# Side-chain changes in a nanobody against chorismate mutase

The target was chorismate mutase from Alphaproteobacteria.

Target sequence: MLEKSMSPKAPKCETMADVRREVDRLDRELVVLLAERQAMMDEAARIKQSRDLVRDEERVEQVVANVLAEAKKTGLSAAIAEPVWRLLIEKSIEHEFGTFDEIRKPR

Starting nanobody, numbered sequentially along the chain: EVQLVESGGGLVQAGGSLGLSCSASGLTFSDYDMGWYRQAPGKQREFVARIYVNGLKIYADTVKGRFTISRDNAKNTVYLQMNSLKPEDTAVYYCSSKNAYNRWYWGQGTLVTVSS

All structures and binding outcomes were computed rather than measured, and reflect how a structure prediction model judged each mutant's interface.

## Mutant 1: p.Asn54Asp

With p.Asn54Asp, the nanobody was predicted to grip the target far worse than its parent, the starting design. Asn54, in CDR2, had only grazed target Ala35, and the mutant could not be placed with confidence. A new negative charge may have been unwelcome near target Glu36.

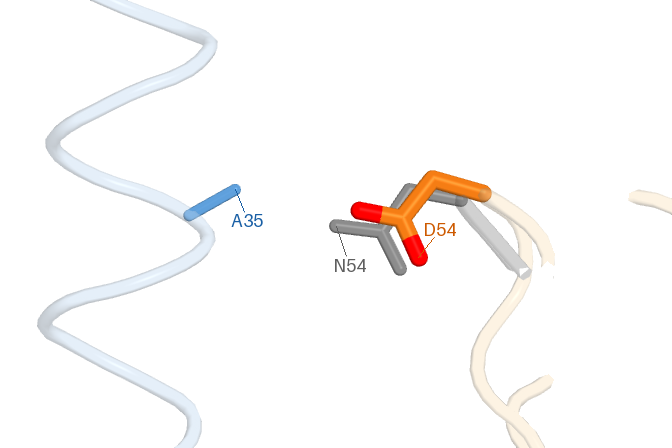
The p.Asn54Asp mutant is overlaid on the parent's pose near target Ala35, with the old side chain gray, the new one orange and the target blue. Throughout, dashed lines are the polar contacts of just the one model drawn; a bond that most other predictions lack is treated as absent in the text.

## Mutant 2: p.Tyr52Phe

With p.Tyr52Phe, the nanobody appeared in the model to bind far less tightly. Tyr52, in CDR2, had rested against target Ala39 and Asp42 and hydrogen-bonded to the latter. Phenylalanine lacks only the hydroxyl, which suggested that this bond mattered, although no reliable pose emerged to show it.

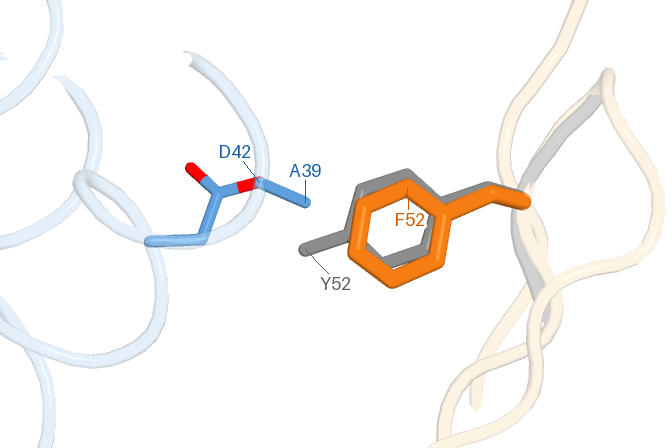
The p.Tyr52Phe mutant is overlaid on the parent's pose beside target Ala39 and Asp42.

## Mutant 3: p.Trp104Glu

The p.Trp104Glu mutant was computed to bind far less tightly than the parent. Trp104, in CDR3, had lain against target Glu102 and Ile103. The mutant's placement was uncertain, but replacing a broad ring with a carboxylate probably sacrificed packing and brought like charges together.

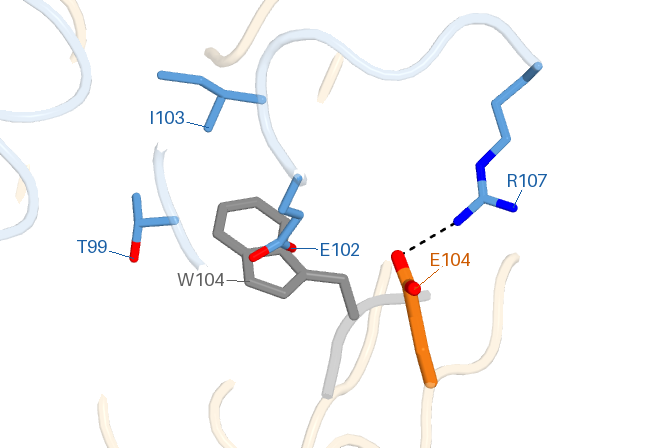
The p.Trp104Glu change is shown with target Thr99, Glu102, Ile103 and Arg107.

## Mutant 4: p.Asp31Glu/p.Lys98Arg

In predicted binding, p.Asp31Glu/p.Lys98Arg outperformed the parent. Position 31, in CDR1, made no lasting target contact before or after. In CDR3, Arg98 kept the lysine's salt bridge to target Asp42 and added a hydrogen bond to target Thr99. Arginine's ability to reach several partners offered a plausible explanation, but neither change was tested alone. Both were carried forward.

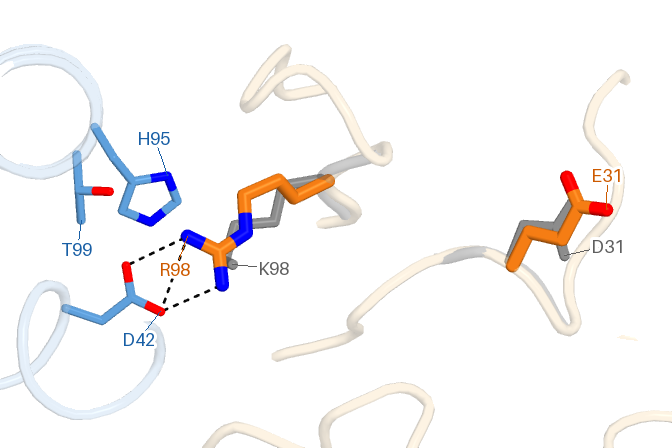
The p.Asp31Glu/p.Lys98Arg changes are shown with target Asp42, His95 and Thr99.

## Mutant 5: p.Lys57Ile

By the model's reckoning, p.Lys57Ile made a stronger binder than the parent. Neither side chain at this CDR2 position touched the target consistently, so the contacts did not explain the gain. The mutant became the new parent.

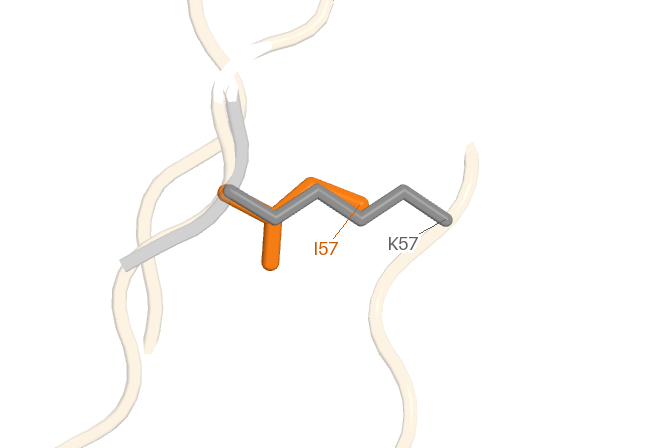
The p.Lys57Ile change is shown with no target residue near enough to draw.

## Mutant 6: p.Tyr52Ile

Engineered into the parent, p.Tyr52Ile greatly loosened predicted binding. Isoleucine retained neither the tyrosine's packing against target Ala39 and Asp42 nor its hydrogen bond. The branched side chain was probably too short to reach the target helix.

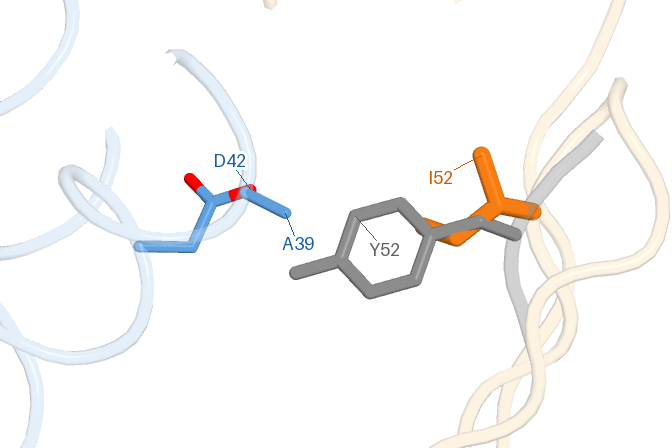
The p.Tyr52Ile change appears beside target Ala39 and Asp42.

## Mutant 7: p.Tyr52Leu

With p.Tyr52Leu, the modelled grip was far worse. Leucine merely brushed target Ala39 and lost the contacts with Asp42. Elsewhere, binder Arg45 lost a hydrogen bond to the backbone of target Glu102, and binder Arg50 its salt bridge to target Glu43, while binder Trp104 gained packing against target Thr99. These scattered effects suggested that the nanobody had shifted.

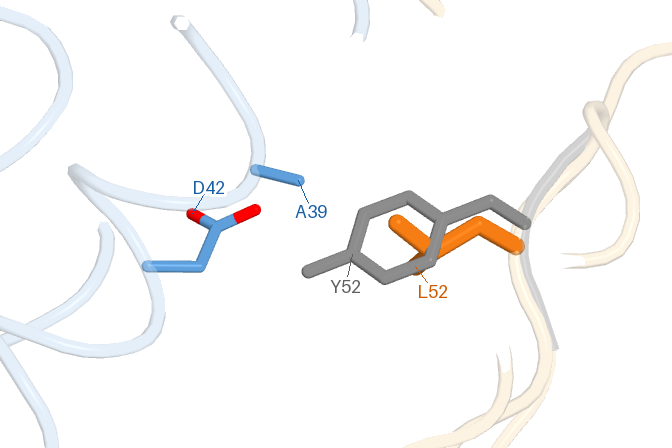
The p.Tyr52Leu change is shown with target Ala39 and Asp42.

## Mutant 8: p.Asn54Ile

With p.Asn54Ile, the nanobody appeared to bind more tightly in the prediction. Where asparagine had skimmed target Ala35 and Glu36, isoleucine packed against both. Its hydrocarbon surface probably suited the alanine methyl group and the methylene groups of the glutamate, since even a charged residue offers some nonpolar surface. The change was carried forward.

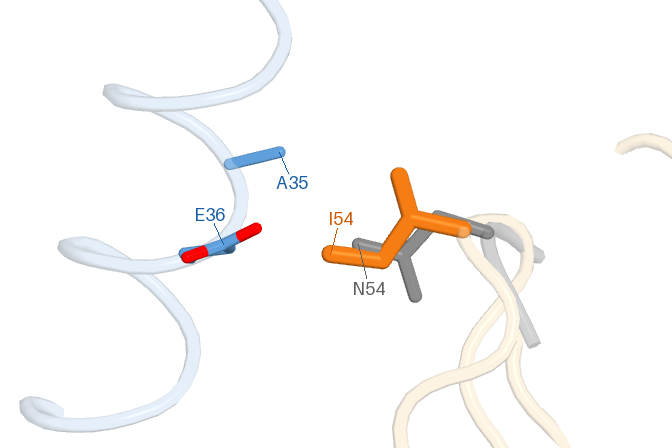
The p.Asn54Ile change appears beside target Ala35 and Glu36.

## Mutant 9: p.Tyr52Leu/p.Leu56Ile

The p.Tyr52Leu/p.Leu56Ile mutant was predicted to bind far less tightly than the parent. Leu52 again lost target Asp42 and scarcely reached Ala39. Binder position 56 exchanged glancing contacts with target Ala39 and Met40 for packing against Glu36. Given mutant 7, losing the tyrosine was probably enough to explain the decline; the effect of Ile56 remained unknown.

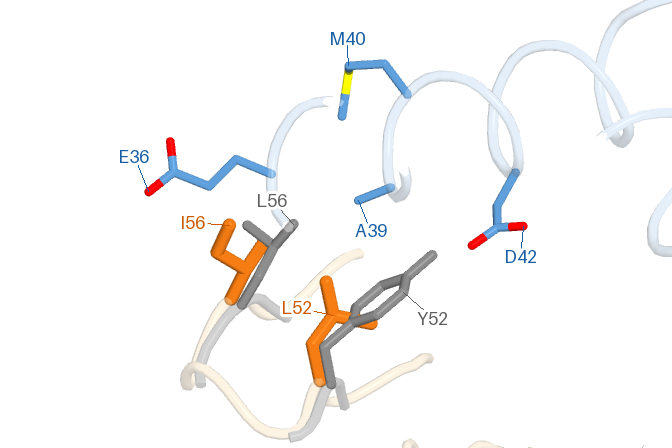
The p.Tyr52Leu/p.Leu56Ile changes are shown with target Glu36, Ala39, Met40 and Asp42.

## Mutant 10: p.Trp104Asn

In computed binding, p.Trp104Asn underperformed the parent. Asparagine still lay against target Glu102 but no longer covered Ile103. Nearby, binder Asn102 lost its packing against target His95 and its hydrogen bonds to the His95 backbone and Thr99, suggesting that the tryptophan helped position CDR3. A new hydrogen bond from binder Arg45 to the backbone of target Ile103 evidently did not compensate.

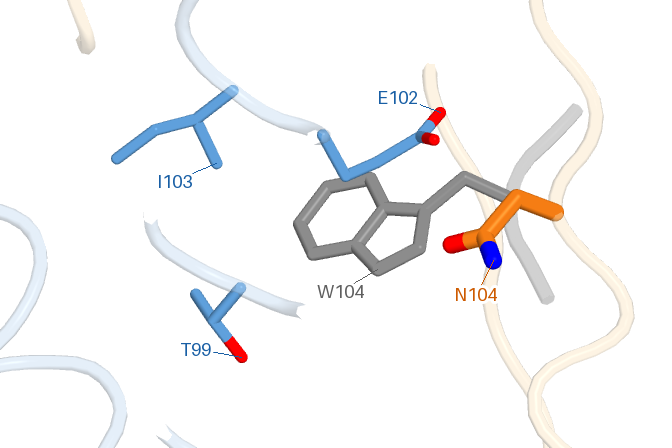
The p.Trp104Asn change appears beside target Thr99, Glu102 and Ile103.

## Mutant 11: p.Tyr52Asn

The model judged p.Tyr52Asn a far weaker binder than the parent. Asparagine can donate hydrogen bonds, yet it kept none of the tyrosine's contacts with target Ala39 and Asp42, presumably for lack of reach. Binder Ile54 also lost its packing against target Ala35 and Glu36, although binder Ile58 settled against target Glu43.

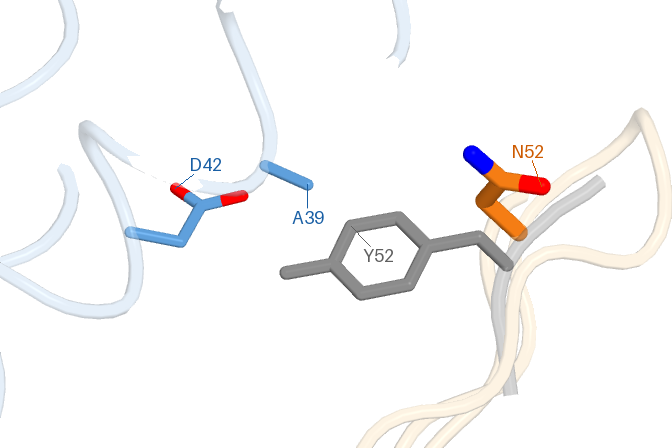
The p.Tyr52Asn change is shown with target Ala39 and Asp42.

## Mutant 12: p.Trp104Val

Introduced into the parent, p.Trp104Val sharply loosened modelled binding. Valine kept contact with target Glu102 but lost Ile103, while binder Ile58 gained packing against target Glu43. Nonpolar character apparently could not replace the breadth of the indole ring. The contacts did not explain why valine fared worse than asparagine.

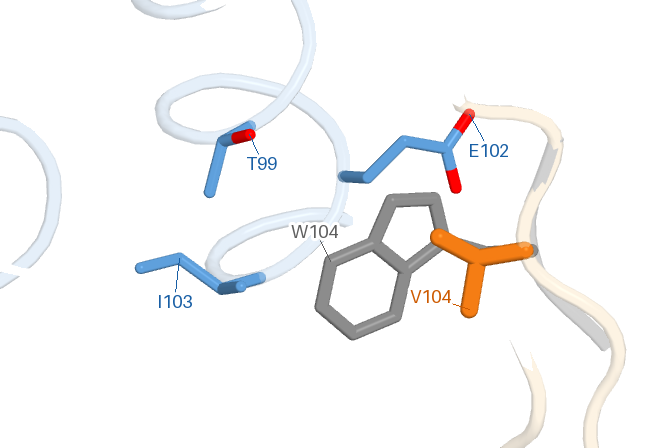
The p.Trp104Val change appears beside target Thr99, Glu102 and Ile103.

## Mutant 13: p.Ile54Ser/p.Ile58Leu

With p.Ile54Ser/p.Ile58Leu, the nanobody was expected to grip the target worse. The small, polar Ser54 gave up the packing against target Ala35 and Glu36. Binder Leu58 rested against target Glu43, where isoleucine had only grazed Met40 and Glu43. The loss at position 54 may have outweighed this new contact, but the changes were not separated.

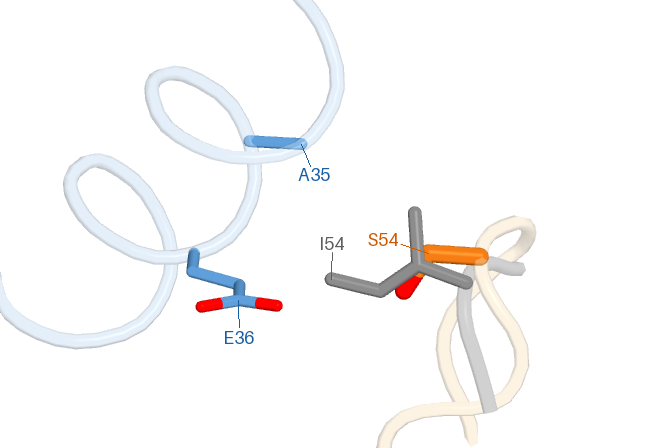
The p.Ile54Ser change is shown with target Ala35 and Glu36.

## Mutant 14: p.Tyr52Phe

With p.Tyr52Phe, now made in the current parent, the nanobody appeared in the model to bind far less tightly. This time there was a pose to inspect. The ring still met target Ala39, but both the packing and the hydrogen bond with Asp42 were gone, while binder Ile58 gained packing against target Glu43. This strengthened the inference that the hydroxyl secured the ring to Asp42.

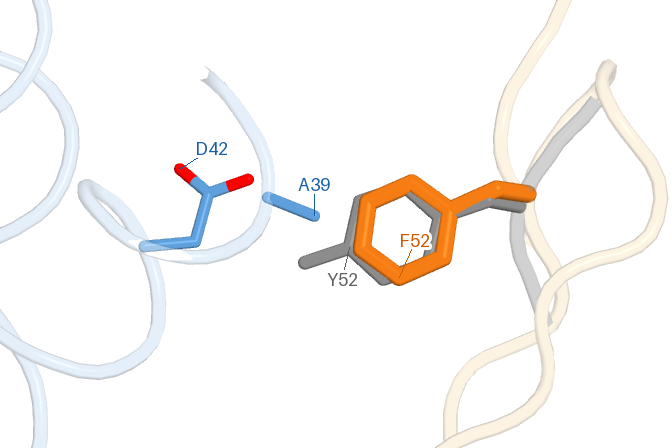
The p.Tyr52Phe change appears beside target Ala39 and Asp42.

## Mutant 15: p.Leu56Asp/p.Trp104Leu

The p.Leu56Asp/p.Trp104Leu mutant was computed to bind far less tightly than the parent. No dependable pose was obtained, leaving only the old contacts as a guide. Asp56 put a charge where leucine had brushed the target's nonpolar Ala39 and Met40, and Leu104 offered less surface to target Glu102 and Ile103. Either change, or both, could have been responsible.

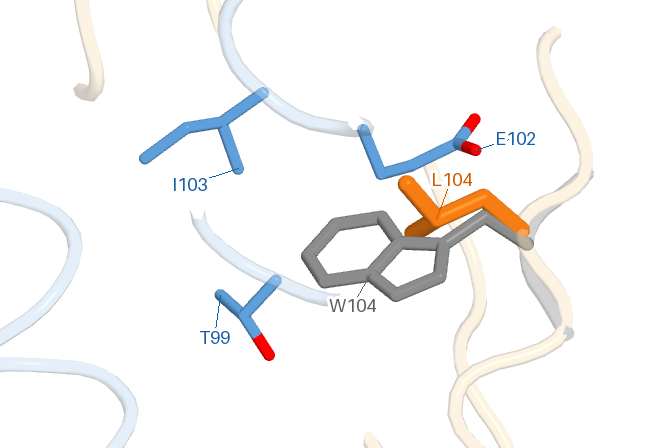
The p.Trp104Leu change is shown with the mutant overlaid on the parent's pose, near target Thr99, Glu102 and Ile103.

## Mutant 16: p.Ile54Asn/p.Ile57Leu

The predicted binding of p.Ile54Asn/p.Ile57Leu fell short of the parent's. Restoring Asn54 reduced the packing against target Ala35 and Glu36 to a light touch, and binder position 57 still made no steady contact. The result was consistent with undoing mutant 8, although Leu57 might also have contributed.

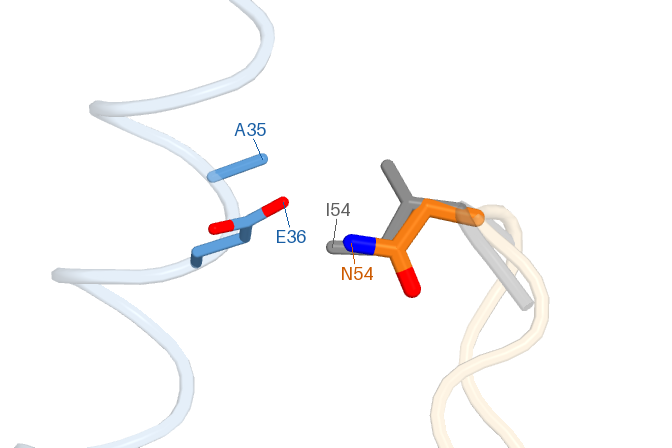
The p.Ile54Asn change is shown with target Ala35 and Glu36.

## Mutant 17: p.Ile54Phe/p.Trp104Arg

Built into the parent, p.Ile54Phe/p.Trp104Arg greatly loosened predicted binding. Phe54 preserved the packing against target Ala35 and Glu36, and binder Ile58 gained packing against target Glu43. Arg104 lay against target Glu102 without forming a salt bridge and lost Ile103. Earlier mutants made removal of the tryptophan the likelier cause, though Phe54 was never tested alone.

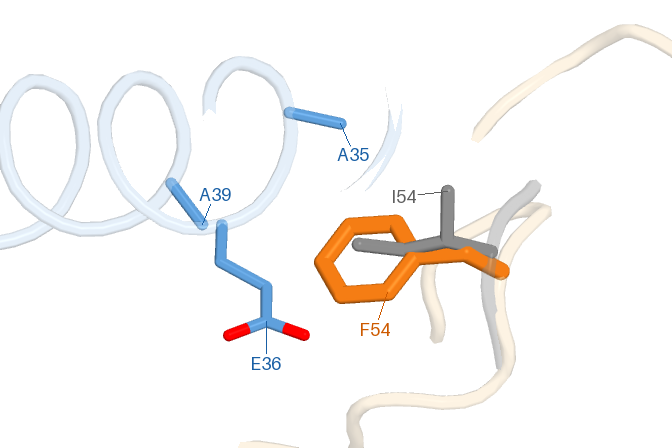
The p.Ile54Phe change appears beside target Ala35, Glu36 and Ala39.

## The final design

The best design was mutant 8, which carried p.Asp31Glu/p.Asn54Ile/p.Lys57Ile/p.Lys98Arg. It was predicted to bind far better than the starting nanobody, and its interface was modelled with confidence.

Final sequence: EVQLVESGGGLVQAGGSLGLSCSASGLTFSEYDMGWYRQAPGKQREFVARIYVIGLIIYADTVKGRFTISRDNAKNTVYLQMNSLKPEDTAVYYCSSRNAYNRWYWGQGTLVTVSS

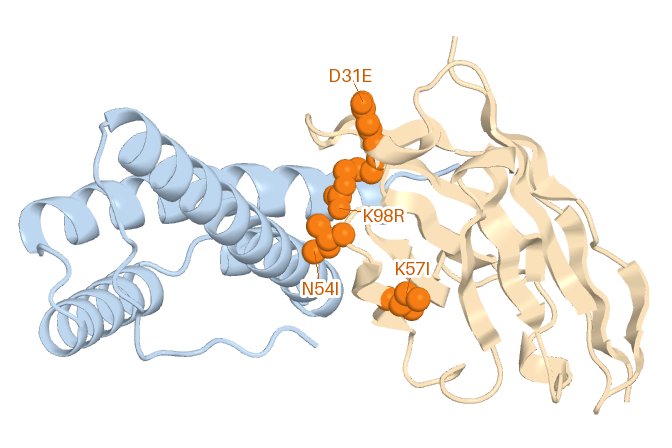
The whole final complex is shown with the target pale blue, the binder pale orange and the side chains that differ from the start as orange spheres.

## What the target wanted from a binder

Several binder contacts in the final model were never tested directly. In the framework, Tyr37 met target Ile103, Phe47 met target Arg46, and Trp106 hydrogen-bonded to target Glu102. Arg45 bonded to the target backbone at Glu102 and Lys105, though it lay near the like charge of target Arg107. In CDR3, Asn102 engaged target His95 and Thr99.

Among the tested positions, the predictions most clearly favored two aromatic residues: tyrosine at 52, with its ring against target Ala39 and its hydroxyl reaching Asp42, and tryptophan at 104, broad enough to span target Glu102 and Ile103. They also favored nonpolar isoleucine at 54, against target Ala35 and Glu36, and at 57, for reasons the contacts did not reveal. Arg98, favored together with Glu31, supplied a positive charge opposite target Asp42, although its bond to Thr99 was absent from the final model.

The predictions disfavored small polar or acidic side chains at 54 and every replacement tried at 52 or 104, even the removal of a single hydroxyl.